How does a protein take hold of a surface that mixes greasy side chains, backbone polar groups and charges? Burying hydrocarbon pays only if the shapes fit, and a polar group that gives up its water needs a new partner. That is the problem posed by our target, a cystatin domain-containing protein from a fish of the family Leuciscidae. The structures here are predicted, and every verdict on binding is computed from them rather than measured.

The target: MTTEKQMPGGWSTEKPVTDEVENMCIKVANQAGVHFDVFIPKTYRHQTVAGRNFLVKVKVAEDDKYLHAMIFQAPSEGGKLTVKGVQYPKSNKDPLVPF

Our starting binder, a nanobody: QVQLVESGGGLVQAGDSLRLSCAASGRTSSSYSMGWFRQALGKEREFVAVISGSGGRTYYTDSVKGRFTISRDNAKNTVYLQMNSLKPEDTAVYYCARDIILIVNDDDYIYGVAYWGQGTQVTVSS

Predicted starting complex, target first:
């Protein structure tokens, strides 16, 4: 779907994380004040704006415990990553919905 | 259900110390982070300190760094906040929290918390 049309302001379907998205999540986690015992990004959705928004589902415990993170990547200033919001706790069955 | 009960709050003078405790009850696990937030009258609840489930990692808001120390005793399912050199601006209701996600951006932070305590009042007079 990377070559498939995305309407500006529209969100993609949910798909497995790529190496790029996983690396973004790790950079964000390393900036966090709390290091997770488990941190496994699973799936994401993205939105093209001035920059890119990523909505990422991350497994953060061995049981059914996830977070949903909204991450913004700036368009030109080195692609600076800013976490805009998190929803926690979530379960695996919770839909990945923009917030 | 997890219940969190704070204790140790009170009225003290500037420069004094207090130690807050938070006992977790119910089915609990040492794999979950714990921490403290505070809310001063008329202000938003703010992050104070967090400790990882293992106890090996801590993080503090800048205004308390060097004065406050968070610790935990996993055998007792209890987290502590040692507050030294208290200032009037430390006056707030202090809330224990469990299952904390804290992410610090350059200029701000965001957080998620699964379980909150009921709060304990700390008042620091000059």
């Amino acid at each position: 779907m990377t070559t498939e049309k995305q309407m500006p302001g529209g969100w993609s379907t949910e798909k497995p994380v790529t190496d790029e998205v996983e690396n973004m999540c790790i950079k964000v986690a390393n900036q966090a004040g709390v290091h997770f015992d488990v941190f496994i990004p699973k799936t994401y959705r993205h939105q093209t704006v001035a920059g890119r928004n990523f909505l990422v589902k991350v497994k953060v415990a061995e049981d059914d415990k996830y977070l949903h993170a909204m991450i913004f990547q700036a368009p030109s200033e080195g692609g600076k990553l800013t976490v805009k919001g998190v929803q926690y706790p979530k379960s695996n069955k919770d839909p990945l919905v923009p917030f | 259900q997890v219940q969190l009960v704070e204790s140790g709050g009170g009225l003290v003078q500037a420069g004094d110390s207090l130690r807050l405790s938070c006992a977790a009850s119910g089915r609990t696990s040492s794999s979950y982070s714990m921490g403290w937030f505070r809310q001063a009258l008329g202000k938003e609840r703010e992050f104070v300190a967090v400790i990882s489930g293992s106890g090996g990692r801590t993080y503090y808001t800048d205004s308390v760094k060097g004065r406050f120390t968070i610790s935990r005793d996993n055998a007792k399912n209890t987290v502590y906040l040692q507050m030294n050199s208290l200032k009037p601006e430390d006056t707030a209701v202090y809330y224990c929290a469990r299952d904390i996600i804290l992410i610090v951006n350059d200029d701000d932070y965001i957080y998620g918390v699964a379980y909150w305590g009921q709060g304990t009042q700390v008042t620091v007079s000059s």

Numbering runs sequentially along each chain, with no antibody scheme. Substitutions are always in the binder, whose three recognition loops are CDR1, CDR2 and CDR3.

## Positions 101 and 106

Ile101Val + Asp106Glu probably leaves the binder holding the target about as tightly, by prediction. In CDR3, valine keeps isoleucine's contacts with the target's Phe36, Leu67 and Tyr88, adding Val86, while glutamate preserves aspartate's salt bridge to target Lys80. The chemistry hardly changes, and we keep the starting design.

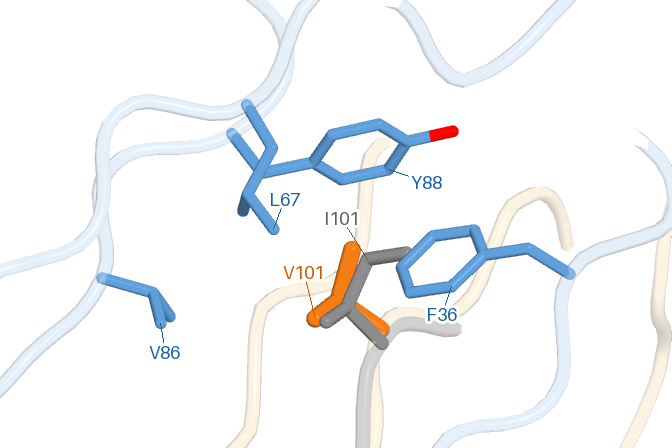
Ile101Val beside target Phe36, Leu67, Val86 and Tyr88, with the old side chain gray, the new one orange and target residues blue. In every panel, a dashed line is a polar contact in that particular model; the discussion ignores those that don't recur across predictions.

## Positions 101 and 102

The Ile101Arg + Leu102Ser mutant is predicted to associate far less readily, and we drop it. It has no reliable pose to inspect. Putting a charge into that hydrophobic pocket is plausibly costly, but we have also replaced a leucine that grazed target Ala32, Gly33 and Val34.

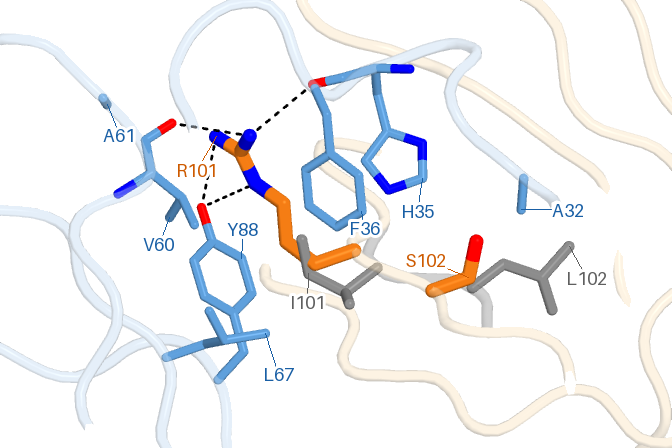
Ile101Arg + Leu102Ser, with target Ala32, Phe36, Leu67 and Tyr88.

## Positions 101 and 105

With Ile101Leu + Asn105Ser, predicted affinity is lower than that of the best design so far. The pose is uncertain, so both are set aside. Leucine branches differently from isoleucine and may fit less well. Alternatively, serine may be too short to replace the CDR3 asparagine, which rests on target Thr82 and hydrogen-bonds to the Val83 backbone.

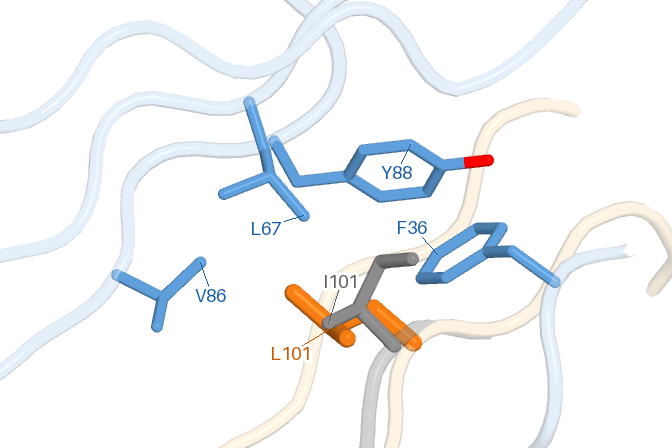
Ile101Leu, with target Phe36, Leu67, Val86 and Tyr88.

## Positions 99 and 101

Relative to the best design so far, Asp99Ser + Ile101Phe greatly weakens the predicted association. No dependable complex emerges, and neither stays. Serine cannot reproduce the CDR3 aspartate's salt bridge to target Lys65, and phenylalanine may crowd the space that isoleucine occupied.

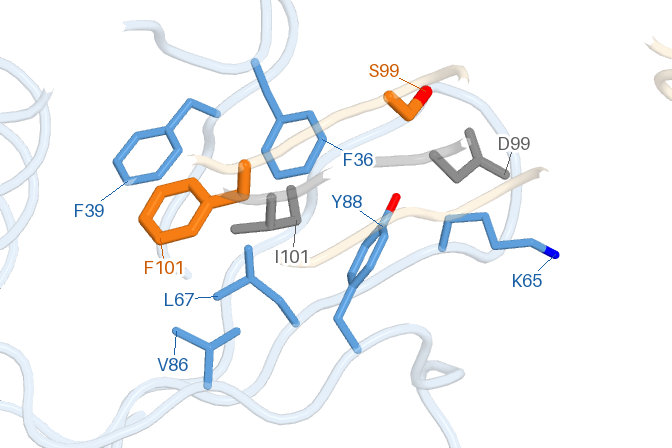
Asp99Ser + Ile101Phe, with target Phe36, Lys65, Leu67 and Tyr88.

## Positions 32, 103 and 104

What Tyr32Arg + Ile103Val + Val104Ile does, basically, is boost predicted binding. In CDR1, tyrosine's hydrogen bonds to target Asp63 and Lys65 give way to one from arginine to the Val60 backbone. In CDR3, Val103 still leans on target Val83, while Ile104 makes no lasting contact. The binder's Tyr59 also gains a hydrogen bond to the target's Gly33 backbone. We cannot apportion the credit, and all three go forward.

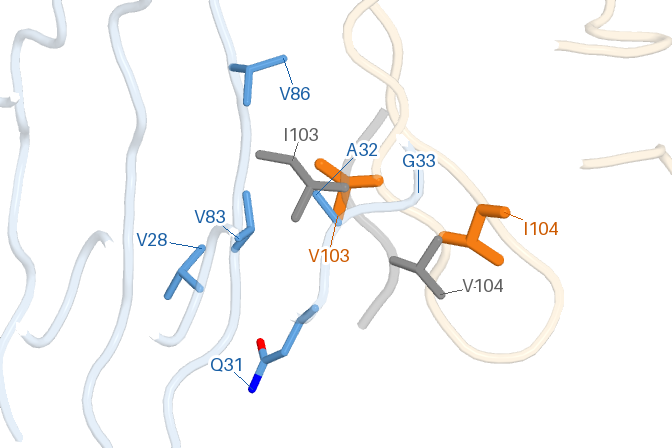
Ile103Val + Val104Ile, with target Gln31, Ala32 and Val83.

## Positions 33, 59 and 105

Ser33Met + Tyr59Ile + Asn105Val makes predicted binding much weaker, and is discarded. Without a trustworthy pose, we can only consider what we gave up: a small CDR1 serine near target Val34, a CDR2 ring lying against target Gly33, and an amide near target Val83. Every replacement is hydrophobic, yet that evidently is not enough.

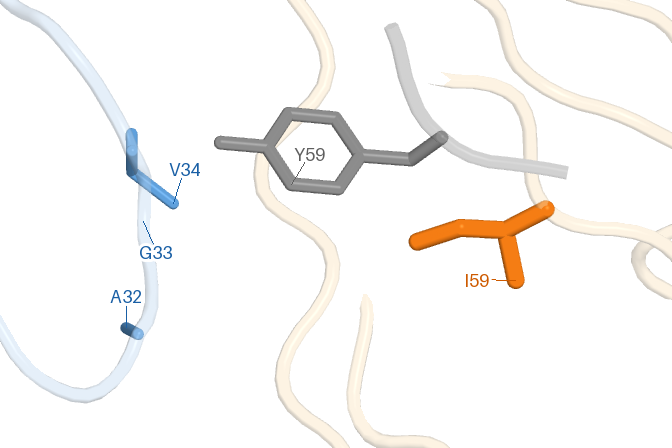
Tyr59Ile, with target Ala32, Gly33 and Val34.

## Positions 59 and 100

Tyr59Arg + Ile100Phe probably leaves the binder attached less tightly, in the prediction. Arginine only skims target Ala32 and Gly33, losing tyrosine's packing and hydrogen bond. In CDR3, phenylalanine trades a glancing contact with target Val34 for equally light ones with Phe36 and Tyr88. Glycine leaves its backbone exposed, so a flat ring may cover it better than a flexible chain. We keep neither.

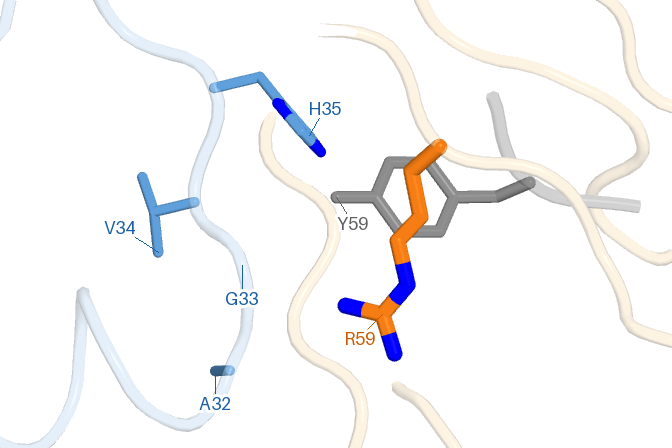
Tyr59Arg, with target Ala32, Gly33, Val34 and His35.

## Positions 31 and 101

The Ser31Thr + Ile101Ser mutant is expected to associate less readily than the best design so far. In CDR1, threonine brushes target Asp37 just as serine did. Ser101 still meets target Phe36 and Tyr88 but no longer reaches Leu67, which suggests an underfilled pocket. A new salt bridge from binder Arg32 to target Asp63 does not rescue the mutant, so we leave it.

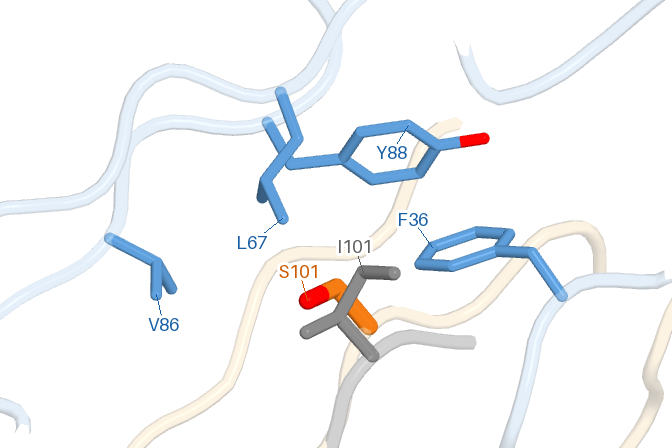
Ile101Ser, with target Phe36, Leu67, Val86 and Tyr88.

## Positions 31, 32 and 99

For Ser31His + Arg32Val + Asp99Phe, computed affinity is far lower. The model cannot place this mutant with confidence, and it goes no further. Histidine adds bulk near target Asp37, and valine lacks arginine's donor for the target's Val60 backbone. Phenylalanine can supply neither aspartate's salt bridge to target Lys65 nor its hydrogen bond to Tyr88.

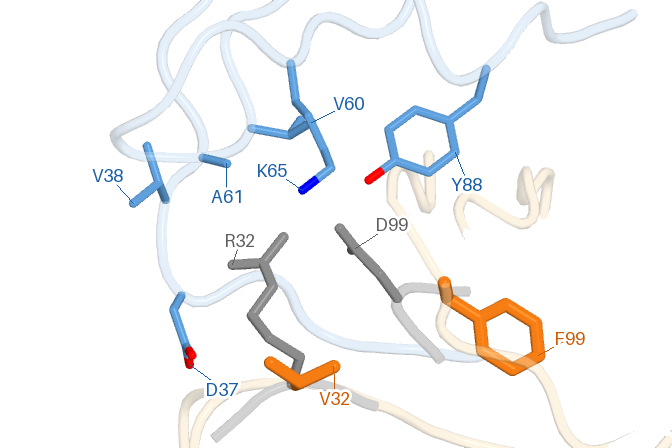
Arg32Val + Asp99Phe laid onto the earlier design's pose, with target Val60, Lys65 and Tyr88.

## Positions 102 and 110

Against the best design so far, Leu102Ala + Ile110Gln sharply weakens the modelled association. The pose is unresolved, and we retain neither. The CDR3 isoleucine lay across the target strand from Lys84 to Val86, where a polar glutamine may sit poorly. Leu102 hydrogen-bonded to target Gly33 backbone to backbone. Alanine could do that too, so any cost there would presumably involve packing or loop shape.

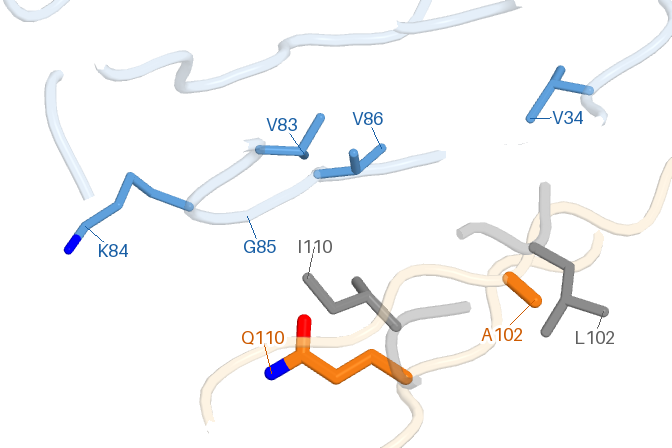
Leu102Ala + Ile110Gln, with target Val34, Lys84, Gly85 and Val86.

## Positions 99, 102 and 112

What Asp99His + Leu102Phe + Gly112His does is greatly reduce predicted binding. Again we have no credible pose and carry nothing forward. The negative charge facing target Lys65 is gone, and CDR3 must accommodate three rings, one replacing a glycine close to target Tyr88. Lost charge pairing and crowding are both possible causes.

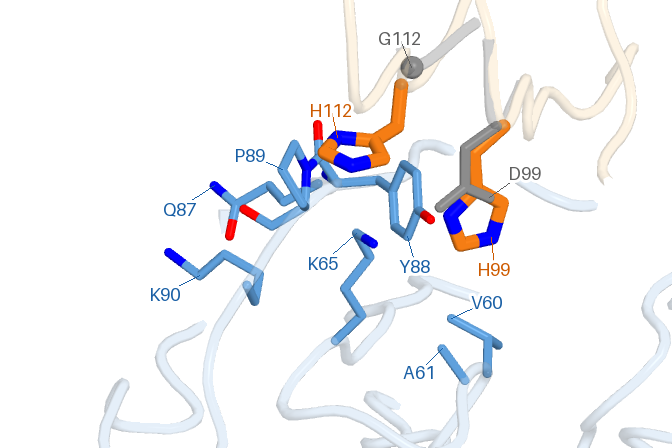
Asp99His + Gly112His laid onto the earlier design's pose, with target Lys65, Tyr88 and Pro89.

## Positions 51 and 59

Ile51Glu + Tyr59Phe makes predicted binding stronger, and both CDR2 substitutions are adopted. Position 51 has no steady contact with the target before or after. Phenylalanine still covers target Gly33 but loses the hydrogen bond, so tyrosine's hydroxyl looks dispensable. The contacts do not explain the gain.

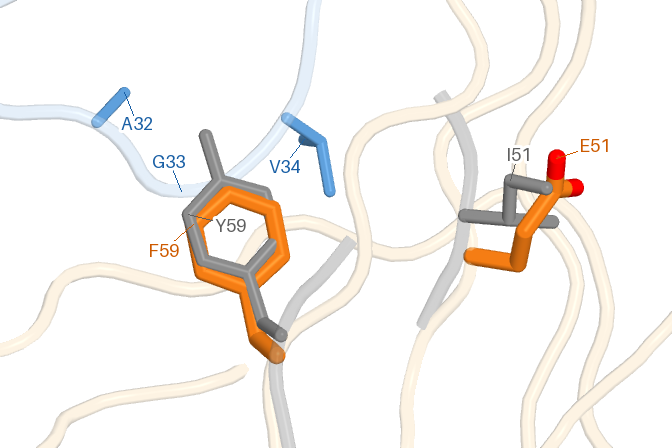
Ile51Glu + Tyr59Phe, with target Ala32, Gly33 and Val34.

## Positions 105 and 112

Asn105Tyr + Gly112Met probably leaves the binder holding on far less tightly, according to the model. It yields no convincing complex and is dropped. We have removed the amide that bonded to the target's Val83 backbone and put a long side chain near target Val86 and Tyr88. Either could unsettle CDR3.

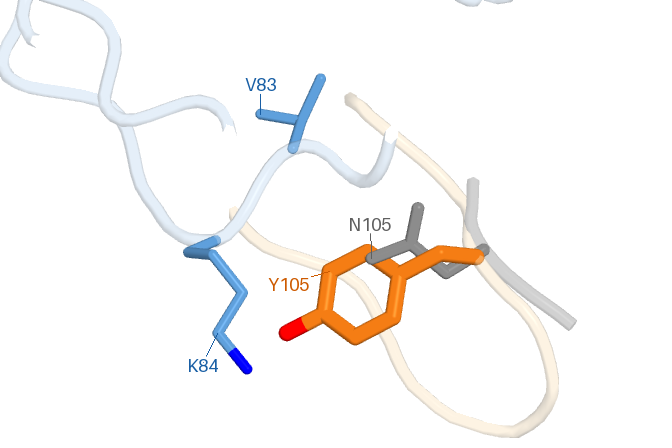
Asn105Tyr laid onto the earlier design's pose, with target Val83 and Lys84.

## Positions 59 and 103

The Phe59Tyr + Val103Ile mutant is predicted to associate more readily, and becomes the best design so far. Both substitutions restore starting residues, now alongside Arg32, Glu51 and Ile104. Either ring at 59 covers target Gly33, while isoleucine reaches target Ala32 as well as Val83. Binder Leu102 also settles against target Gly33. Fuller hydrophobic packing is a reasonable explanation.

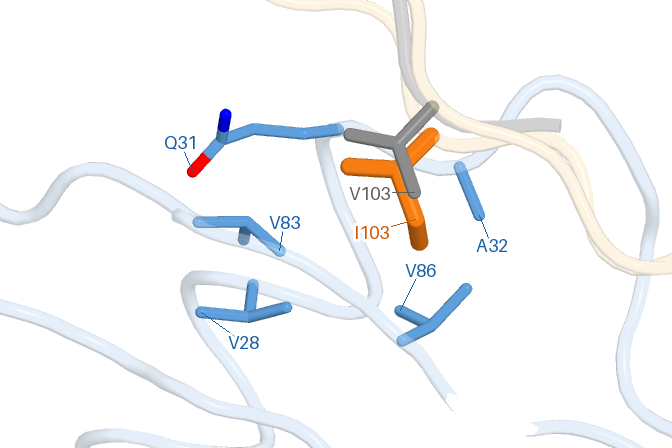
Val103Ile, with target Val28, Ala32, Val83 and Val86.

## Positions 54 and 102

With Ser54Tyr + Leu102Ala, expected affinity is much lower. No firm pose is found, and both are rejected. The CDR2 serine hydrogen-bonded to target Asp37, a geometry that bulky tyrosine may not reproduce. Alanine gives up most of the side chain at 102, which packed against target Gly33.

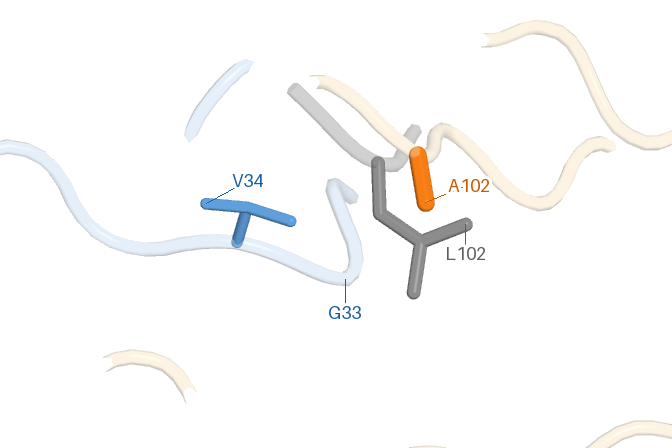
Leu102Ala, with target Gly33 and Val34.

## Positions 52 and 103

Relative to the best design so far, Ser52Glu + Ile103Phe strengthens the predicted association, and we keep both. In CDR2, serine only grazed target Val34 and His35. The longer glutamate packs against them and hydrogen-bonds to the histidine's side chain and backbone. Phenylalanine keeps target Ala32 and Val83 and extends to Val28, Phe36, Leu67 and Val86, apparently filling a hollow between helix and strands. Either substitution could drive the gain, which comes even though binder Tyr59 loses its packing on target Gly33.

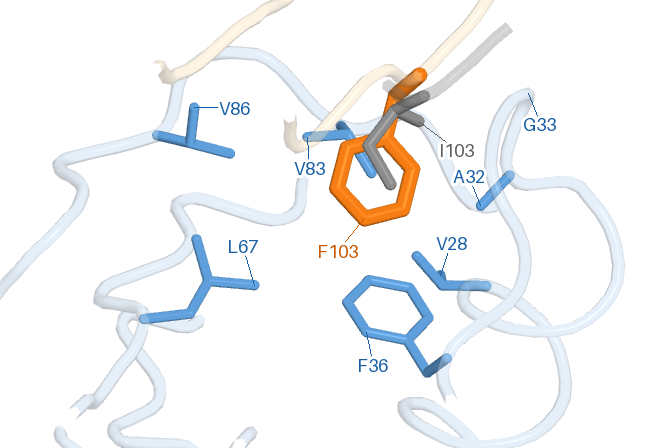
Ile103Phe, with target Val28, Ala32, Phe36, Leu67, Val83 and Val86.

## Positions 105 and 112

What Asn105Phe + Gly112Glu does is severely reduce predicted binding, so neither stays. Phenylalanine touches target Val83 but loses the backbone hydrogen bond and the Thr82 contact. Glutamate presses against target Val86 and Tyr88, with no salt bridge to offset its charge. Binder Arg32 and Tyr59 gain hydrogen bonds, but packing disappears between binder Val50 and target Val34, Leu102 and target Gly33, and Phe103 and target Leu67. The loops may have been nudged out of place.

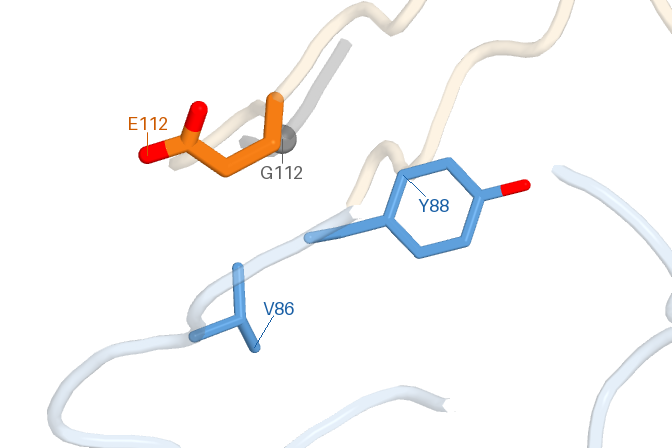
Gly112Glu, with target Val86 and Tyr88.

## What the target asks for

The best design overall carries Tyr32Arg + Ile51Glu + Ser52Glu + Ile103Phe + Val104Ile. It has a confidently modelled interface and is predicted to bind far better than our starting point.

Its sequence: QVQLVESGGGLVQAGDSLRLSCAASGRTSSSRSMGWFRQALGKEREFVAVEEGSGGRTYYTDSVKGRFTISRDNAKNTVYLQMNSLKPEDTAVYYCARDIILFINDDDYIYGVAYWGQGTQVTVSS

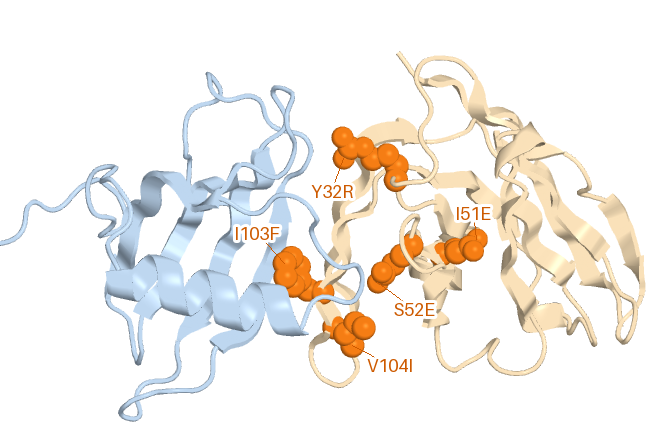
The whole final complex, with the target pale blue, the binder pale orange and side chains that differ from the start as orange spheres.

Because the substitutions came in groups, the lessons for single positions are inferences. The predictions favor a hydrophobic CDR3 core: isoleucine or valine at 101 against target Phe36, Leu67 and Tyr88, phenylalanine at 103 between helix and strands, leucine at 102 over target Gly33, and isoleucine at 110 along the target's Val83 to Val86.

Around that core, they favor matched polar groups: binder Asp99 with target Lys65 and Tyr88, Asn105 with the target's Val83 backbone, and an acid at 106 with target Lys80. In CDR2, Glu52 and Arg57 hold the target's His35, and tyrosine or phenylalanine is the preferred choice at 59.

The designs to avoid, on these predictions, are those that remove Asp99 or Asn105, replace Leu102, put a polar or bulky side chain at 101, or add a large one at Gly112. This target seems to offer room for a ring at 103, while nearby positions call for a close match in size and chemistry.